# Tuning a minibinder against an Aurantiacibacter SRPBCC protein

The target is an SRPBCC family protein from Aurantiacibacter. Its binding site combines a stretch of helical surface with neighbouring loops and strands, where hydrophobic patches lie among charged and polar side chains.

Target sequence: MAPDGPVEITKEVEIERPAAEVYPMVDFDDPRNHKAAVGTVTRTGSDTFDMALDMLPGLIFPITEMEAVPGRSYTIESILPEELGARLHKTVERTDIEPLGDDRCKVTLVVTACFHPMKMKHYDHEIAMITAGCHNSLAKLKVHAEQGVDVIREIEAAQAA

Starting 64-residue minibinder: MSEYLKYKLAKNGLPQSPEAVLSSLELNPEIAEFIREFFSHFGFDADNLEDAEKLFKKLEEEEE

Predicted starting complex, target first:
């Protein structure tokens, strides 16, 4: 059986935009949220949302806002839908945004992934996929912020083809 | 391809077919860097269609 306990993955990216333009893109209560451009984000409670993604039709991802430090940090919990039968159970995702002067910022993503019990042969594969997901999240955030929503939609369409 | 693998590819922003890899590499340098890094982790060259086909076969086999 694979190691018990959560896995933590950290990635960072520099974005050539002011922190004030980037923070709204990770805030689930903001209509400028990046996921709202490639899916839907619907508030379901005081700190909860349902996220749907265009590339994953029929799946709803419950999101809980765990912490928000306006302009600086945003933390969510994301739980995978039961019908997926996934080895991944949930993630806690913290995004920190640090200004690098007036026109740039550094975005750091820390993802804590919790898995259901699994065989060792799947463990390295699951870790590789989550690591890729963290990199993808930041790369797409950067592309969306710097180049706009039409570019990000084109990329996602090509990935699905 | 298993439904769980399809989910993982889509959710983690990976191309869903070998042909999609090559198309994605041409669209954006940030995305190309991400894809090349993923392929390199497995010892494959993302710019090579034969390697992309091998990676997808390997991922499918590891789900079994």
């Amino acid at each position: 059986m694979a190691p018990d306990g959560p896995v933590e993955i950290t990635k960072e990216v520099e974005i050539e935009r002011p922190a004030a333009e980037v923070y709204p893109m990770v805030d689930f209560d903001d209509p400028r949220n990046h996921k709202a451009a490639v899916g839907t984000v619907t508030r379901t409670g005081s700190d909860t949302f349902d996220m749907a993604l265009d590339m994953l039709p029929g799946l709803i991802f419950p999101i809980t806002e765990m912490e928000a430090v306006p302009g600086r940090s945003y933390t969510i919990e994301s739980i995978l839908p039961e019908e997926l039968g996934a080895r991944l159970h949930k993630t806690v995702e913290r995004t920190d945004i640090e200004p690098l002067g007036d026109d740039r910022c550094k975005v750091t993503l820390v993802v804590t992934a919790c898995f259901h019990p699994m065989k060792m042969k799947h463990y390295d594969h699951e870790i590789a996929m989550i690591t890729a997901g963290c990199h993808n999240s930041l790369a797409k955030l950067k592309v969306h912020a710097e180049q706009g929503v039409d570019v990000i939609r084109e990329i996602e369409a090509a990935q699905a083809a | 391809m298993s439904e769980y693998l399809k989910y993982k590819l889509a959710k983690n922003g990976l191309p869903q077919s070998p042909e999609a890899v090559l198309s994605s590499l041409e669209l954006n340098p940030e995305i190309a860097e991400f894809i090349r890094e993923f392929f390199s982790h497995f010892g494959f060259d993302a710019d090579n269609l034969e390697d992309a086909e091998k990676l997808f076969k390997k991922l499918e086999e590891e789900e079994e």

All structures and effects on binding described here come from computation, with no experimental measurement behind them. Each candidate is made from the best design so far and compared with it, and mutations always refer to the binder.

## 1. P15->S

With P15->S, computed binding goes down sharply. The proline, in the loop after helix 1, only grazes target Q159, and serine makes similarly faint contacts. However, the binder shifts, and its Y7 loses target F61. Proline's rigidity may help position helix 1 in a way that serine cannot.

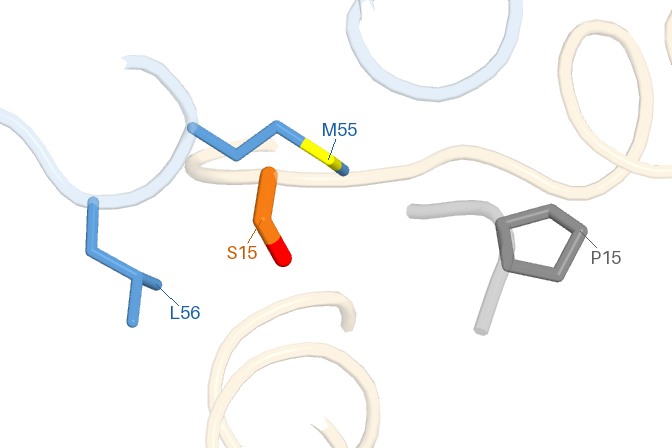
P15->S near target M55 and L56, with the old binder laid onto the new pose (old side chain gray, new one orange, target residues blue). Dashes in these pictures mark polar contacts in a single prediction; the text follows the consensus of the predictions, so the two can differ.

## 2. P15->T

P15->T leaves computed binding about the same. Threonine brushes target A158 and Q159, much as proline brushes Q159. The ring therefore seems dispensable, perhaps because a beta-branched residue restrains the loop better than serine does. With no gain, P15 stays.

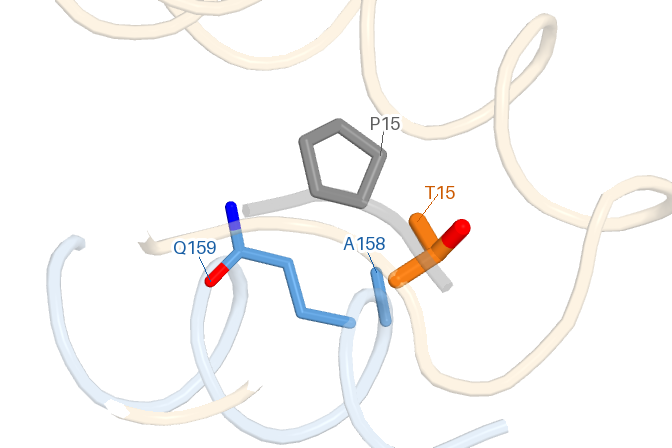
P15->T beside target A158 and Q159.

## 3. E30->D

The predicted effect of E30->D, in helix 3, is neutral. Glutamate lies against target K142 and V143, while the shorter aspartate reaches only K142. Keeping a negative charge near that lysine may be enough. The mutation is not carried forward.

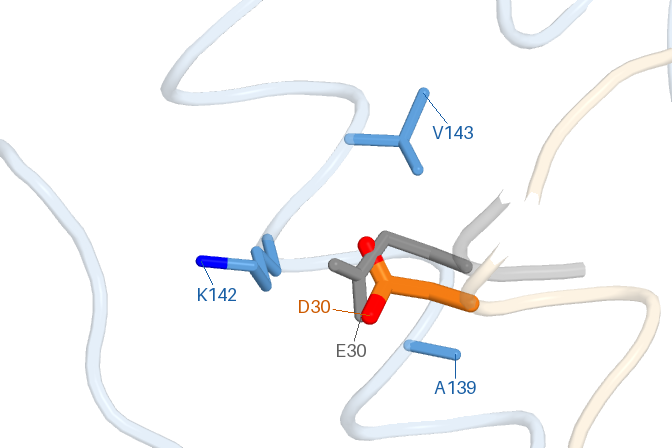
E30->D with target A139, K142 and V143.

## 4. Y4->K

Y4->K makes the modelled interaction stronger. In helix 1, the tyrosine contacts target A86, R87 and E126, hydrogen bonding to E126 and the R87 backbone. Lysine rests only against target G85, while binder E62 gains a backbone hydrogen bond to target R87. The local contacts do not explain the gain, though removing the ring may let other residues settle. This becomes the best design so far.

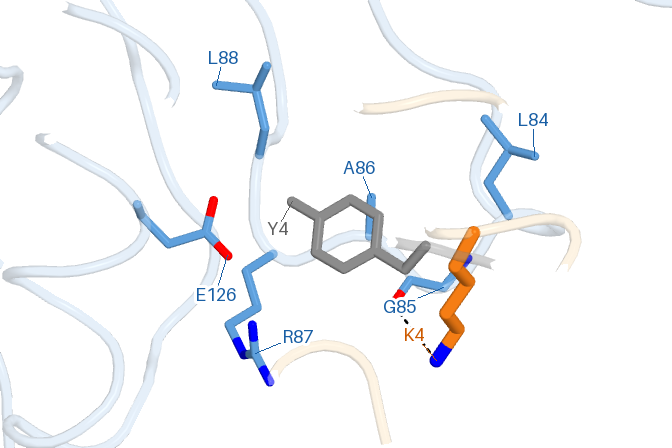
Y4->K beside target residues L84 to L88 and E126.

## 5. E30->L + E63->Q

The candidate with E30->L + E63->Q is predicted to bind far more weakly. Position 30 gives up target K142 and V143, and position 63, in helix 4, loses its hydrogen bond to target H125. Neither new side chain finds a lasting partner, and the binder moves. Both mutations remove a negative charge, but their shares of the damage cannot be separated.

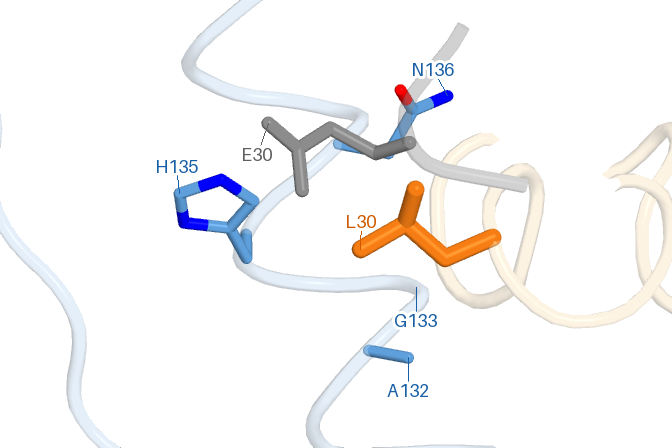
E30->L with target A132, G133, H135 and N136, the old binder laid onto the new pose.

## 6. E30->R

E30->R has a strongly negative predicted effect. The binder can no longer be placed reliably, so there are no new contacts to interpret. Repulsion from target K142, which the glutamate touches, is a plausible cause and fits the tolerance for aspartate.

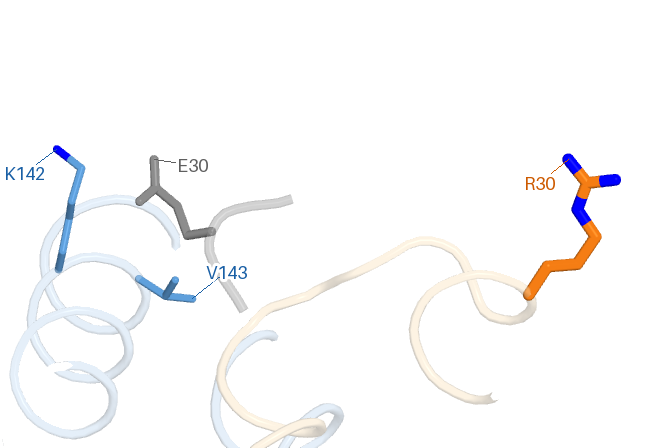
E30->R near target K142 and V143, with the variant laid onto the earlier pose.

## 7. K8->R + A20->D

Computed binding falls steeply with K8->R + A20->D. Beforehand, K8 in helix 1 forms a salt bridge with target E126 and touches M129, while A20 in helix 2 sits against target Q159. Afterwards, the binding geometry is too uncertain to read. Either arginine's bulkier tip or aspartate's added charge could be responsible.

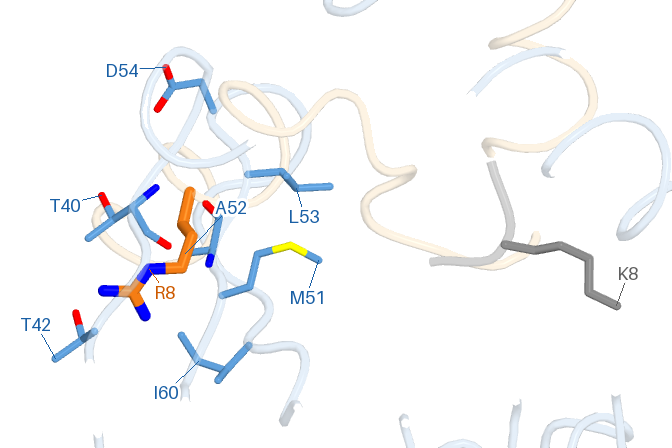
K8->R, laid onto the earlier pose, with target residues including M51, L53, D54 and I60.

## 8. A20->G + F34->A

Together, A20->G + F34->A have a positive predicted effect. Glycine retains only a glancing contact with target Q159. In helix 3, alanine keeps the phenylalanine's contacts with target H135 and N136 but loses A132. Elsewhere, binder Y7 gains a hydrogen bond to the target I60 backbone, and binder E3 reaches target L59. Trimming bulk may let helix 1 seat better. Both mutations join Y4->K in the best design so far.

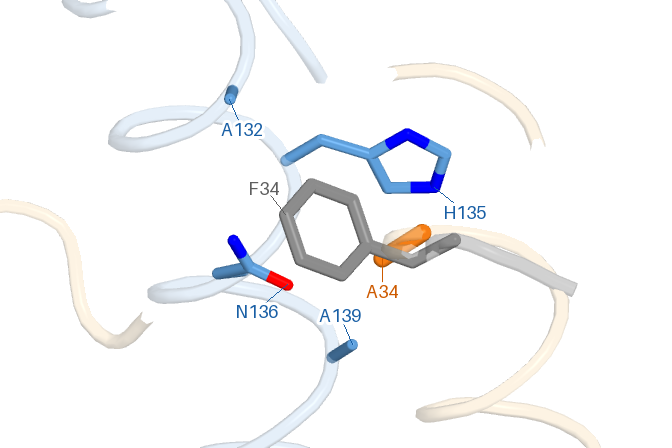
F34->A facing target A132, H135, N136 and A139.

## 9. Y7->R + N12->Y

The modelled interaction gets weaker with Y7->R + N12->Y, both in helix 1. Y7 nestles among target L59, F61, L80, P81 and L84, whereas arginine reaches only L56 and L59 and loses the bond to I60. Y12 keeps the asparagine's contacts and adds target L88, M129 and I130. A charged group probably suits Y7's hydrophobic patch poorly, although this pair alone cannot establish that.

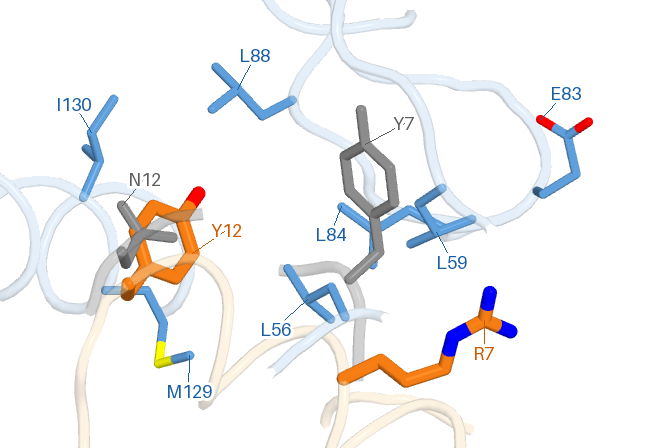
Y7->R + N12->Y among target residues including L56, L59, L84, L88 and M129.

## 10. N12->Y

On its own, N12->Y makes no appreciable difference to computed binding. Tyrosine adds target M129 and I130 while preserving the G133 contact and the backbone hydrogen bond to N136, but binder K4 loses target G85. The neutral result points to Y7->R as the likely liability in the previous candidate. N12 stays.

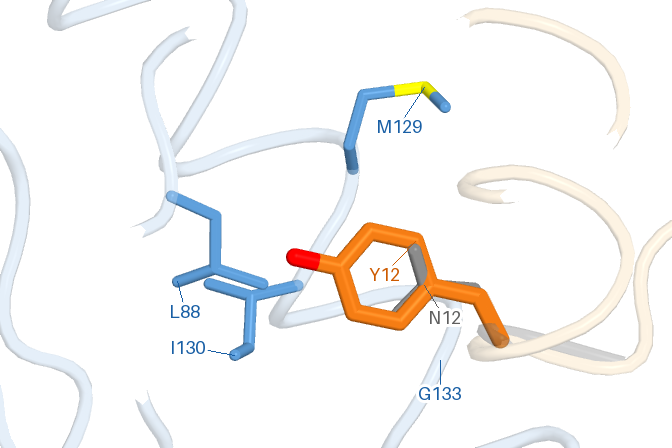
N12->Y with target L88, M129, I130 and G133.

## 11. A34->F

When A34->F restores the original ring, computed binding goes down. Phenylalanine regains target A132, but binder E3 loses target L59 and binder K4 loses target G85. Because G20 is still present, this isolates a benefit from alanine at position 34. A large side chain here seems to gain local contact at the expense of helix 1.

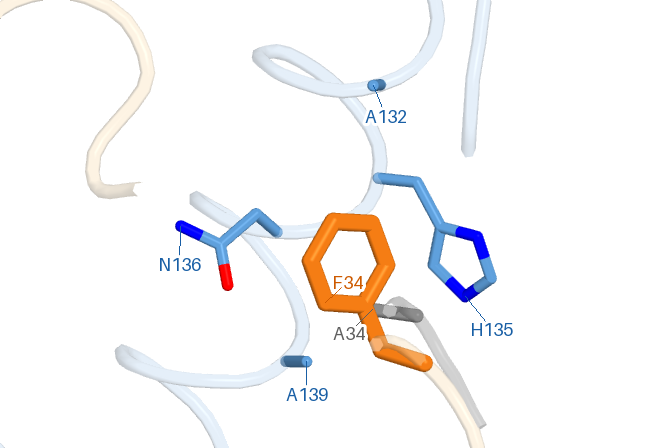
A34->F facing target A132, H135, N136 and A139.

## 12. S23->E

The S23->E candidate is predicted to bind about as tightly as the best design so far. This helix 2 serine only skims target A158, and glutamate does little more with A158 and A161. The position appears too peripheral for the added charge to matter, and serine is retained.

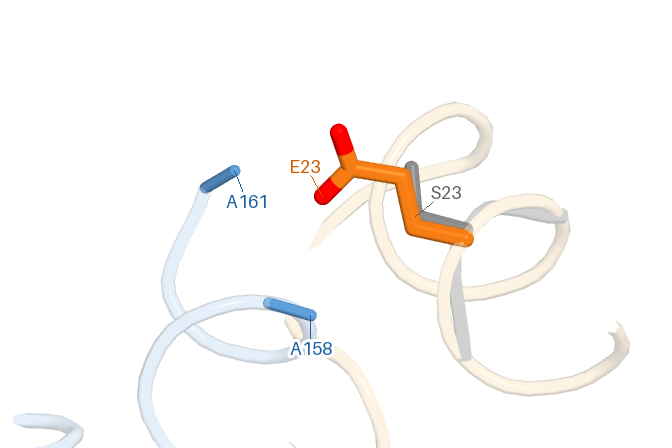
S23->E near target A158 and A161.

## 13. K11->L + N28->F

K11->L + N28->F makes the modelled interaction much weaker. Binder K11, in helix 1, runs past target F61, L80 and L88, hydrogen bonds to S78 and T91, and forms a salt bridge with E93. Leucine keeps some of the hydrophobic contact but none of the polar bonds.

In the loop before helix 3, phenylalanine stays against target I155 and adds E154 and A158, but loses the asparagine's V143 contact and hydrogen bond to Q147. The missing polar interactions probably matter, though neither mutation is tested alone.

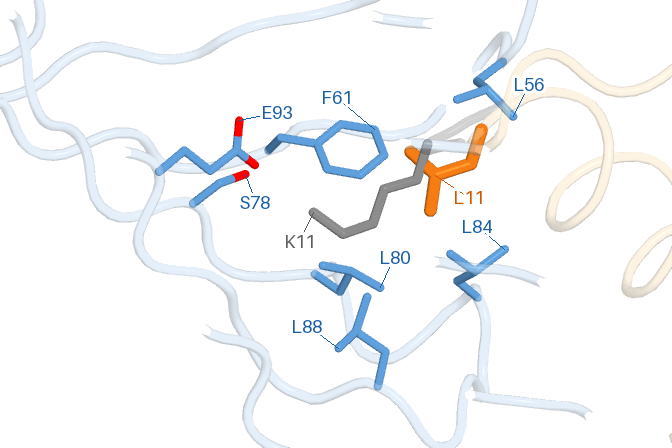
Binder K11->L among target residues including F61, S78, L80, L88 and E93.

## 14. K8->S

For K8->S, the predicted effect is negative. Serine cannot replace the salt bridge to target E126 and only grazes M129. Lysine sits close to the like-charged target R87, but its pairing with E126 apparently outweighs that cost.

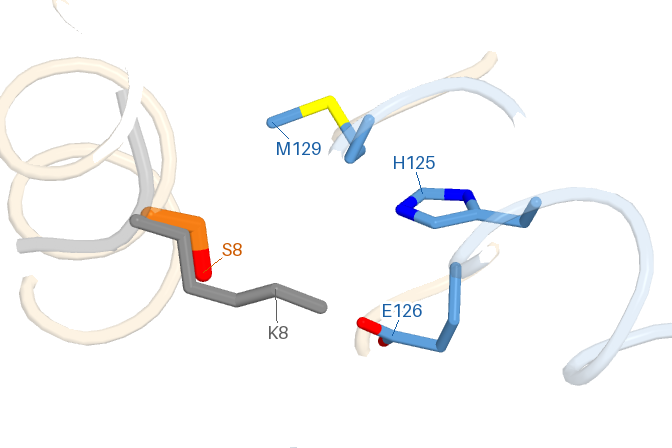
K8->S with target H125, E126 and M129.

## 15. E63->K

E63->K sends computed binding down sharply. In the best design so far, this glutamate forms a salt bridge with target R87 and a hydrogen bond to H125. Lysine loses both, making only slight contact with R87, and the binder changes position. Together with the earlier pair containing E63->Q, this suggests that an acid here helps anchor helix 4.

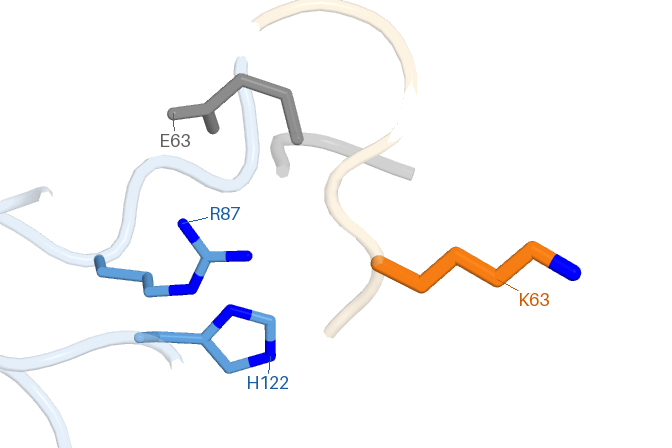
E63->K near target R87 and H122, with the old binder laid onto the new pose.

## 16. S23->W + A34->H

With S23->W + A34->H, the design is predicted to bind more weakly. Tryptophan makes fuller contact than serine, lying against target A158 and A161, while histidine keeps target H135 but loses N136. Binder E3 and K4 lose contacts, as they do with A34->F. Bulk at position 34 is thus a reasonable suspect, but the tryptophan may contribute too.

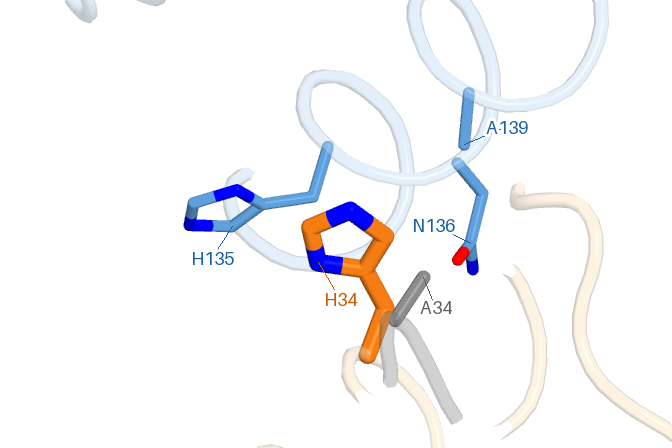
A34->H beside target H135, N136 and A139.

## What this target wants from a binder

The best design overall carries Y4->K + A20->G + F34->A. It is predicted to bind far more tightly than the starting design, with a confidently modelled interface.

Final sequence: MSEKLKYKLAKNGLPQSPEGVLSSLELNPEIAEAIREFFSHFGFDADNLEDAEKLFKKLEEEEE

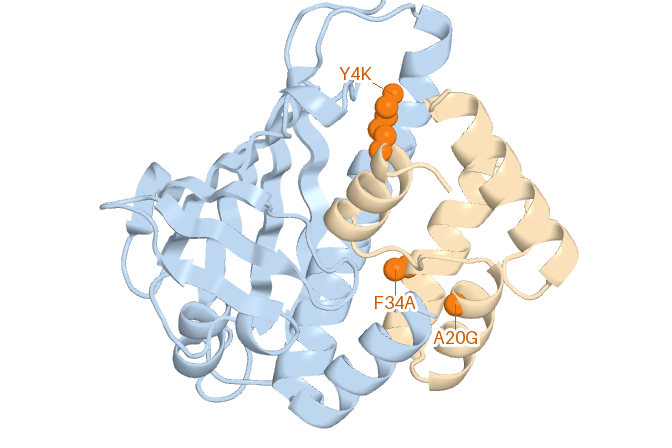
The final complex, with the target pale blue, the binder pale orange and side chains that differ from the start as orange spheres.

On binder helix 1, the predictions favor lysine over tyrosine at position 4, an aromatic Y7 in the hydrophobic patch around target F61, and K8 paired with target E126. Binder K11, reaching target E93, and binder N28, bonding to target Q147, also look worth keeping, although the evidence covers them only jointly.

Further along, the predictions favor an acid at position 30 near target K142, a small residue at 34 against target H135 and N136, and an acid at 63 for target R87 and H125. Glycine at 20 is compatible with this arrangement, but has no demonstrated benefit of its own.

They argue against reversing the charge at 30 or 63, putting serine at 8 or 15, and restoring bulk at 34. Extra local contact is a poor guide on this surface: tyrosine at 12 and phenylalanine at 34 both touch more of the target than the smaller residues do, yet neither improves computed binding.